# Reading an antibody interface with a Xanthomonas YCII-related protein

The starting design is an antibody Fv that sits across a helical stretch and neighbouring loops of its target, a YCII-related domain-containing protein from Xanthomonas.

Starting design: VH: QVQLQESGPGLVKPSQTLSLTCSFSGFSLTNRYMGVGWIRQPSGKGLEWLAHIDDDDDKFYNPSLKSRLTISKDTSKNQVSLKITSVTAADTAVYFCARLLQVPSQFDSWGQGTLVTVSS VL: DIQMTQSTSSLSASVGDRVTITCRASQSVDFPLNWYQQKPGKAVKLLIYWAWFLQSGVPSRFSGSGSGTDYTLTISSLQQEDFATYFCQQLSYSSSTFGQGTKLEIK

Target: MVYIITLTYRVAAQALSVHLQAHQQWLRAQLDAGLFLAAGPSDDGMGGIVLAHTTDRTALERAVAADPFVVHQLVDVSVQGFTPVVRAEGFLNG

This is the structural model for those sequences.
Amino acid sequence: MVYIITLTYRVAAQALSVHLQAHQQWLRAQLDAGLFLAAGPSDDGMGGIVLAHTTDRTALERAVAADPFVVHQLVDVSVQGFTPVVRAEGFLNG
Amino acid sequence: QVQLQESGPGLVKPSQTLSLTCSFSGFSLTNRYMGVGWIRQPSGKGLEWLAHIDDDDDKFYNPSLKSRLTISKDTSKNQVSLKITSVTAADTAVYFCARLLQVPSQFDSWGQGTLVTVSS
Amino acid sequence: DIQMTQSTSSLSASVGDRVTITCRASQSVDFPLNWYQQKPGKAVKLLIYWAWFLQSGVPSRFSGSGSGTDYTLTISSLQQEDFATYFCQQLSYSSSTFGQGTKLEIK
């Protein structure tokens, strides 16, 4: 299952900046572990979007809850999953 | 489309105050997590960050120049201004303004720059 | 105050080469290390932010890597339009320092 994780900022930039290094380290760890496929800032500048792939939604929710931005209540989180029944060549090779 | 344009005097005499204005479109400092920064480049040399200001009116300055710099914004006019006091020949440079995105911090869109020459 | 050092001021390479440009911080940086491209007569262009995120519209042959004090910008297959000067930047919420720049010249 592929998951779209939307993080929406709820605080001023200064408060976000305090935790930005830890957030970046968390993001790198989840990308390196293969849980996250891609991540980036949203087009409106109000948050970030993460694309994840896993069979274990509970493990995904634990990983998202460990985000320093979530731990310190700096963002709202939305998680939506879908099965990619139609996909471009090479997406998730299999 | 984000656009920024610098305007300045072109020529300034030593000891005077250099005043620069950045006029921009495609974003506003009523938007959160945004700002504008000033960067300069002397001819044939690298980039030097001068200052930036954000949507919350927080201001940050290059510590080596801080005593001579003042940054301000006019949100309703989509303008950010920089003043540099007591200029010398060392302040001759191309001056750029750029949009600051605060999270993560980056200068994602730049003006084309304006040349300021300090000459006696 | 964090100093950013690009020890190579000029680098020559041919079209198709893999090119690596390095940047060293005077202490471990906690925050975004960005890479910019500057061509004569053109606006400065952001390539990489947060050390490894590719800016929208930047070709995938550009990539960033590194941690702690040592960072690199890599061009996997150099193209003729990549002739430019490249700057690294440490940019925190409250301060910034640029490296001195590396001029990439095509043979």
């Amino acid at each position: 299952m592929v998951y779209i994780i939307t993080l929406t900022y709820r605080v001023a930039a200064q408060a976000l900046s305090v935790h930005l290094q830890a957030h970046q380290q968390w993001l790198r760890a989840q990308l390196d572990a293969g849980l996250f496929l891609a991540a980036g800032p949203s087009d409106d500048g109000m948050g970030g979007i993460v694309l994840a792939h896993t069979t274990d939604r509970t493990a995904l929710e634990r990983a998202v809850a460990a985000d320093p931005f979530v731990v310190h209540q700096l963002v709202d989180v939305s998680v939506q999953g879908f099965t990619p029944v139609v996909r471009a060549e090479g997406f998730l090779n299999g | 489309q984000v656009q920024l344009q610098e305007s300045g005097p072109g020529l300034v005499k030593p000891s005077q105050t250099l005043s620069l204005t950045c006029s921009f479109s495609g974003f506003s400092l009523t938007n959160r997590y945004m700002g504008v920064g000033w960067i300069r480049q002397p001819s044939g040399k690298g980039l030097e960050w001068l200052a930036h200001i954000d949507d919350d009116d927080d201001k940050f300055y290059n510590p080596s120049l801080k005593s001579r710099l003042t940054i301000s914004k006019d949100t309703s006019k989509n303008q950010v201004s920089l003043k540099i006091t007591s200029v010398t020949a060392a302040d001759t440079a191309v001056y750029f303004c750029a949009r600051l995105l605060q999270v993560p911090s980056q200068f994602d869109s730049w003006g084309q720059g304006t040349l300021v020459t300090v000459s006696s | 105050d964090i100093q950013m050092t690009q020890s190579t001021s000029s680098l020559s390479a041919s079209v198709g080469d893999r090119v690596t440009i390095t940047c060293r911080a005077s202490q471990s940086v906690d925050f975004p290390l960005n890479w910019y491209q500057q061509k004569p007569g053109k606006a400065v262009k952001l390539l990489i932010y947060w050390a490894w995120f590719l800016q929208s519209g930047v070709p995938s042959r550009f990539s960033g890597s590194g941690s702690g004090t040592d960072y690199t910008l890599t061009i996997s297959s150099l193209q003729q339009e990549d002739f430019a000067t490249y700057f690294c930047q440490q940019l925190s919420y409250s301060s910034s320092t640029f490296g001195q720049g590396t001029k990439l010249e095509i043979k």

All structures here are predictions, and every outcome is computed from them rather than measured. Numbering runs sequentially along each chain, not by an antibody scheme.

The heavy-chain loops meet the target around Tyr9, Val11, Ala13, Leu16 and Met46. The light-chain loops follow the target's helical surface from Ala13 to Leu31, mostly through aromatic side chains. Each step is compared with the reference, the best design so far, beginning with the starting design.

## Heavy-chain p.Asp56Met

Asp56 in CDR-H2 only grazes target Ala12. What happens when methionine takes its place?

The variant ranks lower and is set aside. The model cannot place it reliably on the target, so no contacts explain the loss.

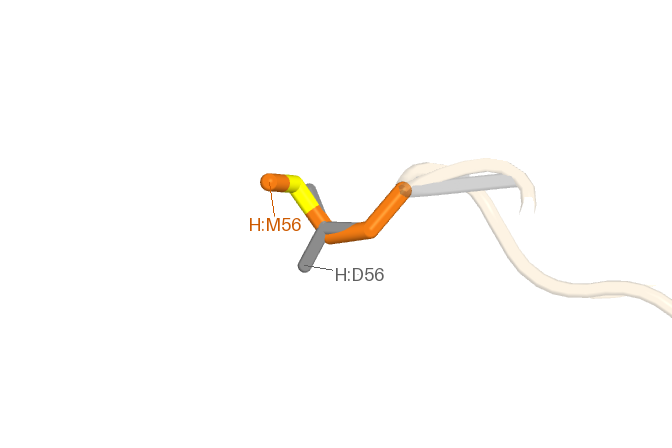
Heavy-chain p.Asp56Met, with the old binder overlaid on the new pose, shows the old side chain in gray and the new in orange, with no target residue (blue in close-ups) near enough to draw. Only one of the repeated predictions is pictured each time, with dashes for its possible hydrogen bonds; the text goes by what most predictions agree on, which may be fewer bonds.

## Heavy-chain p.Gln106Arg

Gln106 in CDR-H3 has no consistent contact with the target. Does arginine here make a difference?

The mutation is predicted to improve binding and enters the reference. Arg106 merely brushes target Pro41, which explains little, though its positive charge may suit the nearby target Asp43 and Asp44.

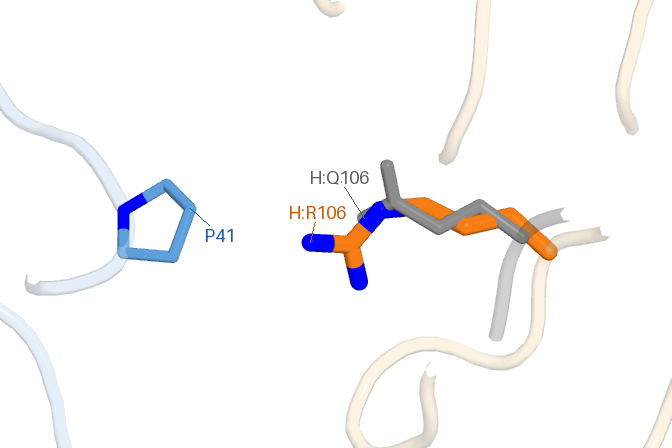
Heavy-chain p.Gln106Arg is shown with target Pro41.

## Light-chain p.Tyr93Trp

Tyr93 in CDR-L3 rests against target Ala13, Gln14 and Ser17. How does tryptophan fare there?

It ranks far lower, with no dependable pose, and Tyr93 stays. The double ring may be too bulky for this spot on the helix.

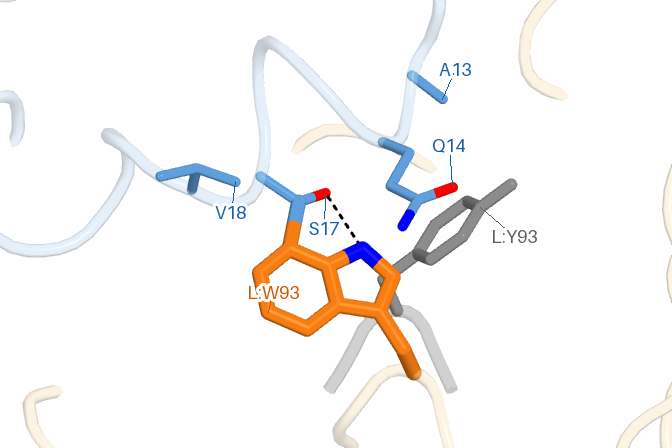
Light-chain p.Tyr93Trp appears beside target Ala13, Gln14, Ser17 and Val18.

## Heavy-chain p.Tyr33Leu

Tyr33 in CDR-H1 lies against target Tyr9, Ala12, Ala13, Leu16 and Met46, and hydrogen-bonds to the backbone of target Val11. What does leucine do in its place?

Leucine is predicted to destabilize the complex greatly and is dropped. No reliable pose emerges, plausibly because leucine lacks both the ring's reach and a hydrogen-bonding group.

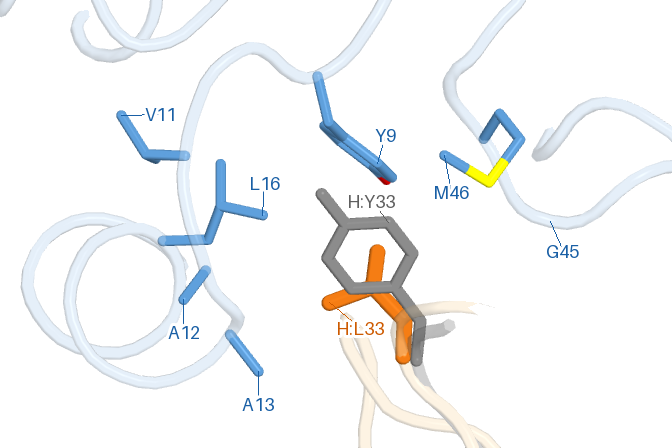
Heavy-chain p.Tyr33Leu is shown among target Tyr9, Val11, Ala13, Leu16 and Met46.

## Heavy-chain p.Tyr33Thr and light-chain p.Val29Tyr

Heavy-chain Tyr33 occupies that same patch, while light-chain Val29 skims target Gln21. What follows when the first shrinks to threonine and the second grows to tyrosine?

By the model, this variant is far less likely to bind, so the reference stands. Its placement is uncertain. The previous step makes the loss of Tyr33 a likely cause, but neither mutation is tested alone.

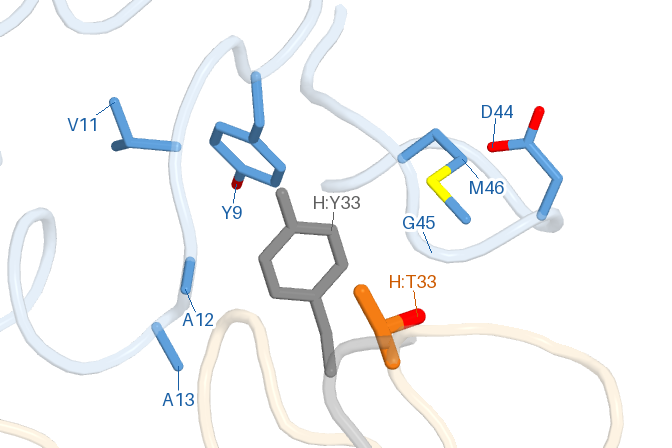
Heavy-chain p.Tyr33Thr is drawn with target Tyr9, Val11, Ala12, Ala13 and Met46.

## Heavy-chain p.Leu101Arg and light-chain p.Phe31Asn

Heavy-chain Leu101 makes no lasting target contact, and light-chain Phe31 hardly reaches target Gln21. What comes of making both positions polar?

The pair ranks higher and is carried forward. Arg101 lightly touches the target loop from Ser42 to Gly45, while Asn31 has no steady partner. Light-chain Trp52 gains packing against target Gln24, and light-chain Tyr93 loses it at target Ser17. Arginine may complement the acidic loop, although the credit cannot be divided.

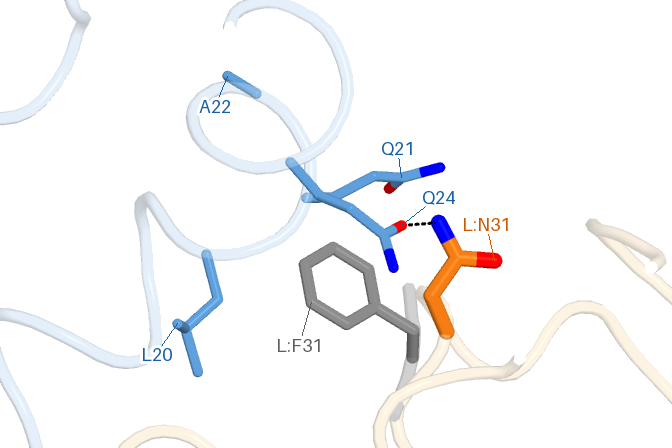
Light-chain p.Phe31Asn appears with target Leu20, Gln21, Ala22 and Gln24.

## Heavy-chain p.Tyr33Phe and p.Asp54Leu

Tyr33 combines broad packing with its bond to target Val11, whereas Asp54 has no regular target contact. How does the design respond to phenylalanine and leucine, respectively?

Predicted binding is severely impaired, and neither mutation is kept. Phe33 holds only target Tyr9 and Leu16, and Leu54 finds no partner. The missing hydroxyl probably matters, though Leu54 may contribute.

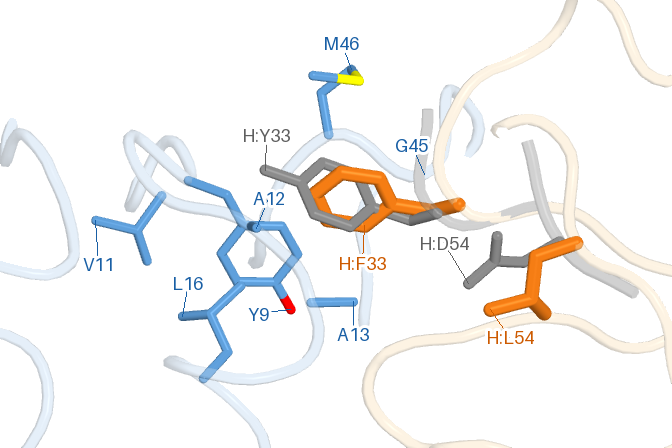
Heavy-chain p.Tyr33Phe and p.Asp54Leu are shown with target Tyr9, Val11, Leu16 and Met46.

## Heavy-chain p.Ser105Pro

Ser105 in CDR-H3 does not steadily engage the target. What is the effect of proline?

Proline is predicted to stabilize the complex and joins the reference. It settles against target Leu20, while heavy-chain Val103 gives up packing with target Ala13 and Leu20 and its backbone hydrogen bond to target Tyr9. The new nonpolar contact, perhaps with a stiffer loop, seems to outweigh those losses.

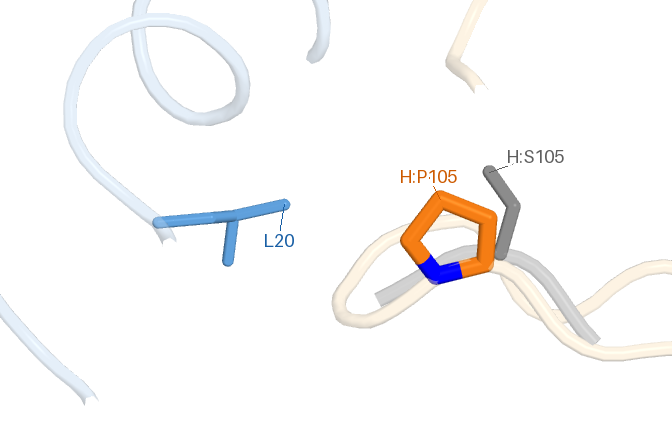
Heavy-chain p.Ser105Pro is drawn beside target Leu20.

## Light-chain p.Tyr93His

Tyr93 now leans on target Ala13 and Gln14. How does histidine compare?

It ranks lower and is discarded. His93 retains only target Gln14, although heavy-chain Val103 regains target Ala13. A smaller, more polar ring may cover this surface less well.

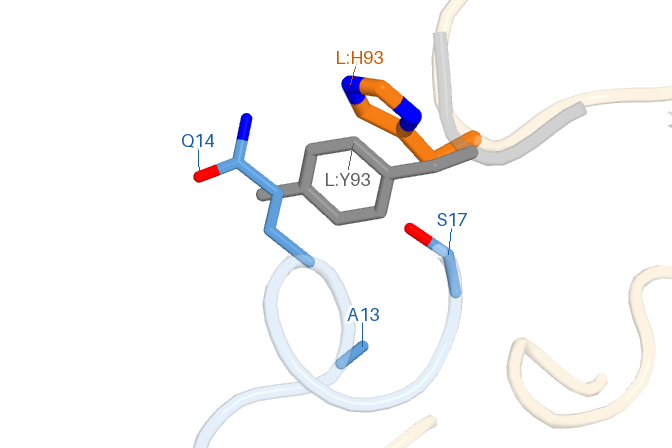
Light-chain p.Tyr93His appears with target Ala13, Gln14 and Ser17.

## Heavy-chain p.Val103Met and light-chain p.Pro32Leu

Heavy-chain Val103 contacts target Tyr9 and Leu16, and light-chain Pro32 has no stable target contact. What do longer nonpolar side chains bring?

The model finds this design more likely to bind, and it becomes the reference. Met103 keeps both contacts and adds target Leu20, which Leu32 also grazes. Light-chain Asn31 now packs against and hydrogen-bonds to target Gln24. Fuller packing around Leu20 is a plausible reason, with either mutation or both responsible.

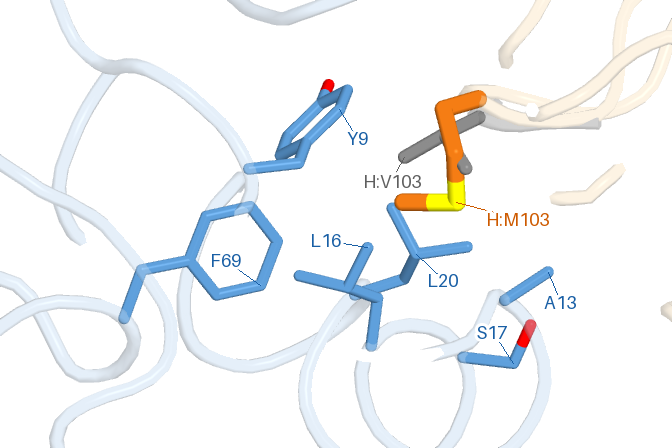
Heavy-chain p.Val103Met is shown among target Tyr9, Leu16, Leu20 and Phe69.

## Light-chain p.Tyr93Leu

With Tyr93 still against target Ala13 and Gln14, what happens if leucine replaces the ring?

The ranking is essentially unchanged, and the reference keeps tyrosine. Leu93 covers both residues plus target Ser17, and heavy-chain Met103 picks up target Ala13. Taken with tryptophan and histidine, this suggests that moderate bulk and nonpolar surface matter more here than aromaticity.

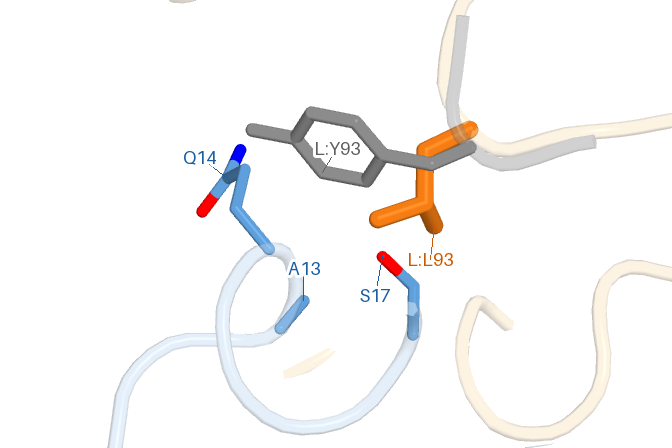
Light-chain p.Tyr93Leu is drawn with target Ala13, Gln14 and Ser17.

## Heavy-chain p.Arg101Asn and light-chain p.Asp30Ser

In the current reference, heavy-chain Arg101 hydrogen-bonds to the backbone of target Asp43. Light-chain Asp30 both touches and hydrogen-bonds to target Gln21. How do shorter, neutral residues perform?

Together they are predicted to impair binding and are not retained. Asn101 loses hold of the target, Ser30 touches Gln21 without the bond, and light-chain Phe53 loses contact with target Pro41. Either missing hydrogen bond could account for the decline.

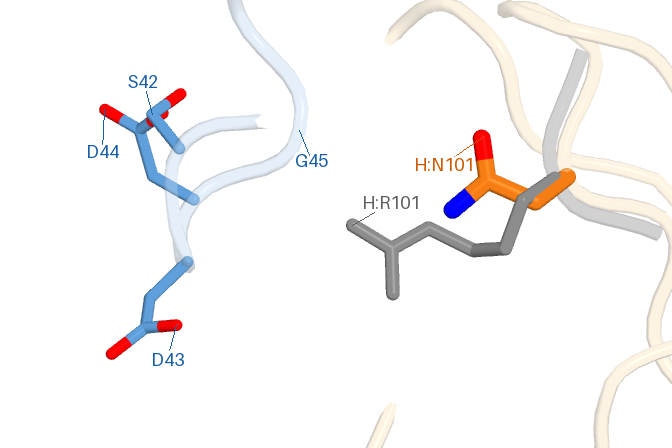
Heavy-chain p.Arg101Asn appears with target Ser42, Asp43, Asp44 and Gly45.

## Heavy-chain p.Asp56Leu and light-chain p.Trp52Leu

Heavy-chain Asp56 now lacks a steady target contact, while light-chain Trp52 spans target Gln24, Arg28 and Leu31. What if both become leucine?

The design ranks lower, leaving the reference unchanged. Leu56 just reaches target Ala12, and Leu52 only skims Gln24 and Arg28. Light-chain Phe53 trades target Pro41 for Gln24. Losing the broad indole ring is a likely cost, but position 56 may share the blame, since methionine there also ranks lower.

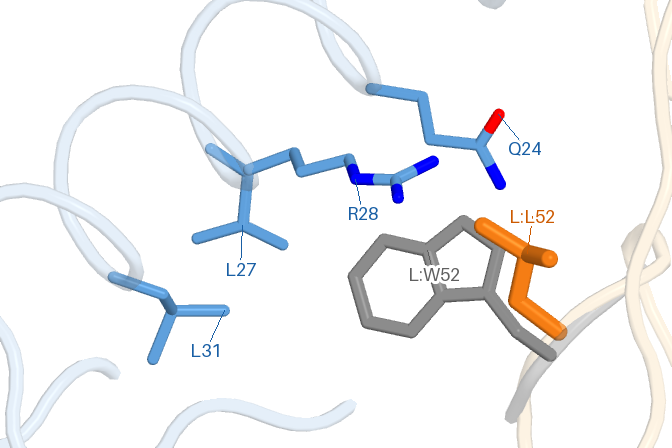
Light-chain p.Trp52Leu is shown with target Gln24, Leu27, Arg28 and Leu31.

## Light-chain p.Phe53Trp

Phe53 in CDR-L2 sits against target Leu27 and Pro41. Does a larger ring change anything?

Predicted binding stays about level, so Phe53 remains. Trp53 keeps both contacts and adds target Gly40, while light-chain Asn31 loses its packing with target Gln24. The gain and loss may cancel.

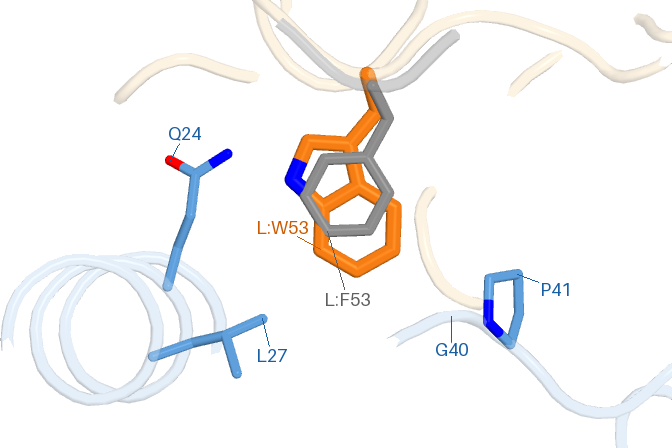
Light-chain p.Phe53Trp is drawn beside target Gln24, Leu27, Gly40 and Pro41.

## Heavy-chain p.Arg32Ile and p.Tyr33Phe

Arg32 now rests on target Met46. Tyr33 contacts target Tyr9, Ala13, Leu16 and Met46 and bonds to the Val11 backbone. Where does an isoleucine and phenylalanine pair rank?

It ranks far lower and is rejected. Ile32 still meets Met46, and Phe33 packs with target Tyr9, Ala12, Ala13 and Leu16 but cannot make the hydroxyl's bond. Both Phe33 variants thus point to that bond, though each carries a second mutation.

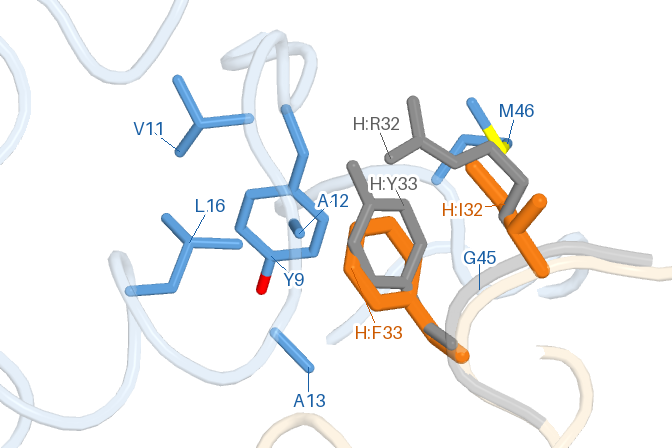
Heavy-chain p.Arg32Ile and p.Tyr33Phe appear with target Tyr9, Val11, Ala13, Leu16 and Met46.

## Heavy-chain p.Arg106Asn and light-chain p.Leu32Phe

Heavy-chain Arg106 brushes target Pro41, and light-chain Leu32 brushes target Leu20. What results from asparagine at the first and phenylalanine at the second?

The combination is predicted to destabilize the complex, and the reference holds. Phe32 packs against Leu20, but Asn106 has no steady partner. Heavy-chain Arg101 loses its bond to target Asp43, and light-chain Trp50 loses target His23. Lost charge or crowding by the ring could be responsible.

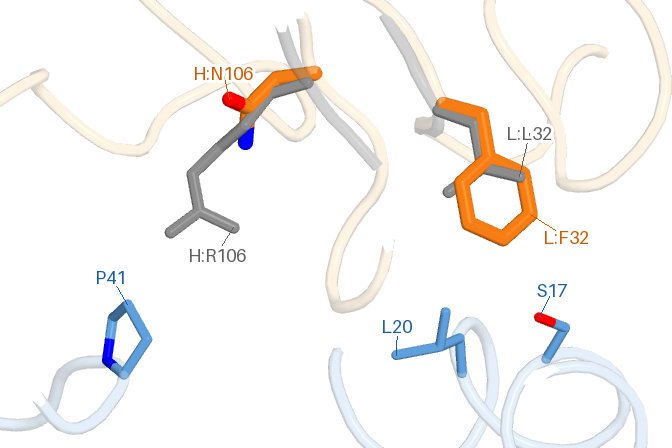
Light-chain p.Leu32Phe and heavy-chain p.Arg106Asn are shown with target Ser17, Leu20 and Pro41.

## Heavy-chain p.Tyr33Met

Tyr33 still bridges target Tyr9, Ala13, Leu16 and Met46 while bonding to Val11. How does flexible methionine do?

By the model it is less likely to bind, and tyrosine stays. Met33 contacts target Tyr9, Ala12 and Ala13, and heavy-chain Met103 also gains Ala13. Methionine seems to replace part of the packing, but it misses Leu16, Met46 and the hydrogen bond.

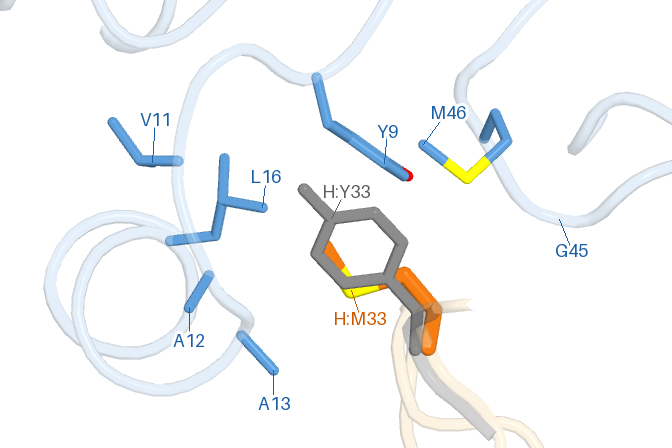
Heavy-chain p.Tyr33Met is drawn among target Tyr9, Val11, Ala12, Ala13, Leu16 and Met46.

## Heavy-chain p.Tyr33Glu

What happens when glutamate replaces the same tyrosine, with its packing around target Tyr9 and its bond to target Val11?

The mutation is predicted to impair binding sharply and is not adopted. Glu33 packs only against target Gly45. Heavy-chain Arg32 gains bonds to the backbones of target Tyr9 and Val11, but heavy-chain Arg101 loses target Asp43 and light-chain Phe53 loses target Pro41. A carboxylate probably suits this largely nonpolar patch poorly, and it cannot donate a hydrogen bond.

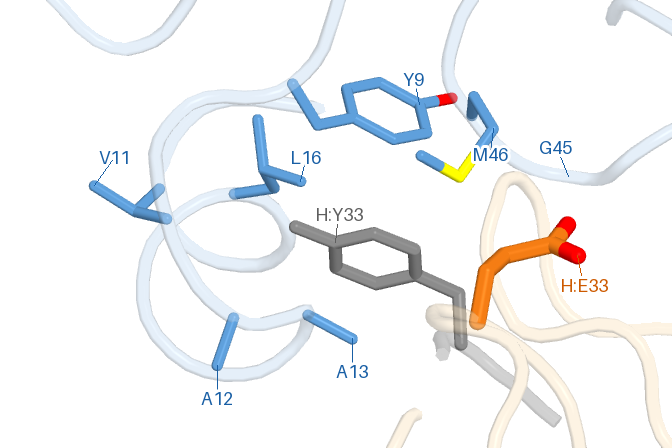
Heavy-chain p.Tyr33Glu appears with target Tyr9, Val11, Gly45 and Met46.

## The final design and what the target wants

The best design in the series ranks far higher than the start and has a confidently predicted interface. It carries heavy-chain p.Leu101Arg, p.Val103Met, p.Ser105Pro and p.Gln106Arg, with light-chain p.Phe31Asn and p.Pro32Leu.

Final design: VH: QVQLQESGPGLVKPSQTLSLTCSFSGFSLTNRYMGVGWIRQPSGKGLEWLAHIDDDDDKFYNPSLKSRLTISKDTSKNQVSLKITSVTAADTAVYFCARLRQMPPRFDSWGQGTLVTVSS VL: DIQMTQSTSSLSASVGDRVTITCRASQSVDNLLNWYQQKPGKAVKLLIYWAWFLQSGVPSRFSGSGSGTDYTLTISSLQQEDFATYFCQQLSYSSSTFGQGTKLEIK

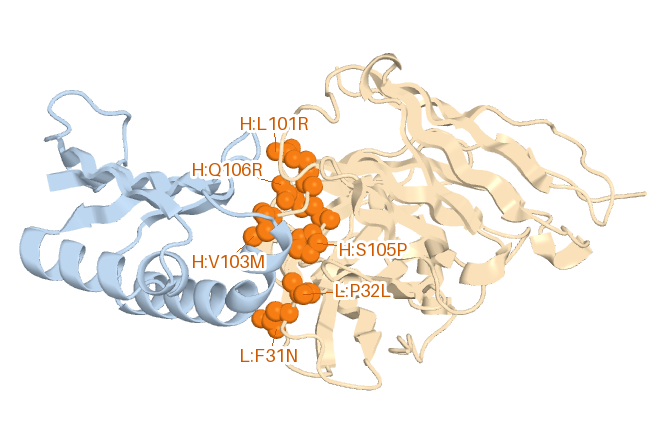
The whole final complex shows the target in pale blue and the binder in pale orange, with side chains that differ from the start as orange spheres.

Above all, the predictions favor tyrosine at heavy-chain 33, packing around target Tyr9 and Leu16 while bonding to the Val11 backbone. In CDR-H3 they favor arginines at 101 and 106, near the target's Pro41 and acidic loop, and nonpolar Met103 and Pro105 near target Leu20. Of these four, only Pro105 and Arg106 are tested alone.

Along the target's helical face, the favored design uses polar light-chain Asp30 and Asn31 to bond with target Gln21 and Gln24. Aromatic light-chain Trp50, Trp52 and Phe53 cover the target from Leu20 to Leu31. Light-chain 53 also accepts tryptophan, and light-chain 93 takes tyrosine or leucine.

The predictions argue against replacing heavy-chain Tyr33, putting tryptophan or histidine at light-chain 93, or making heavy-chain 56 hydrophobic. Less directly, paired mutations caution against removing either added CDR-H3 arginine, shortening light-chain Asp30 or Trp52, or enlarging light-chain Leu32.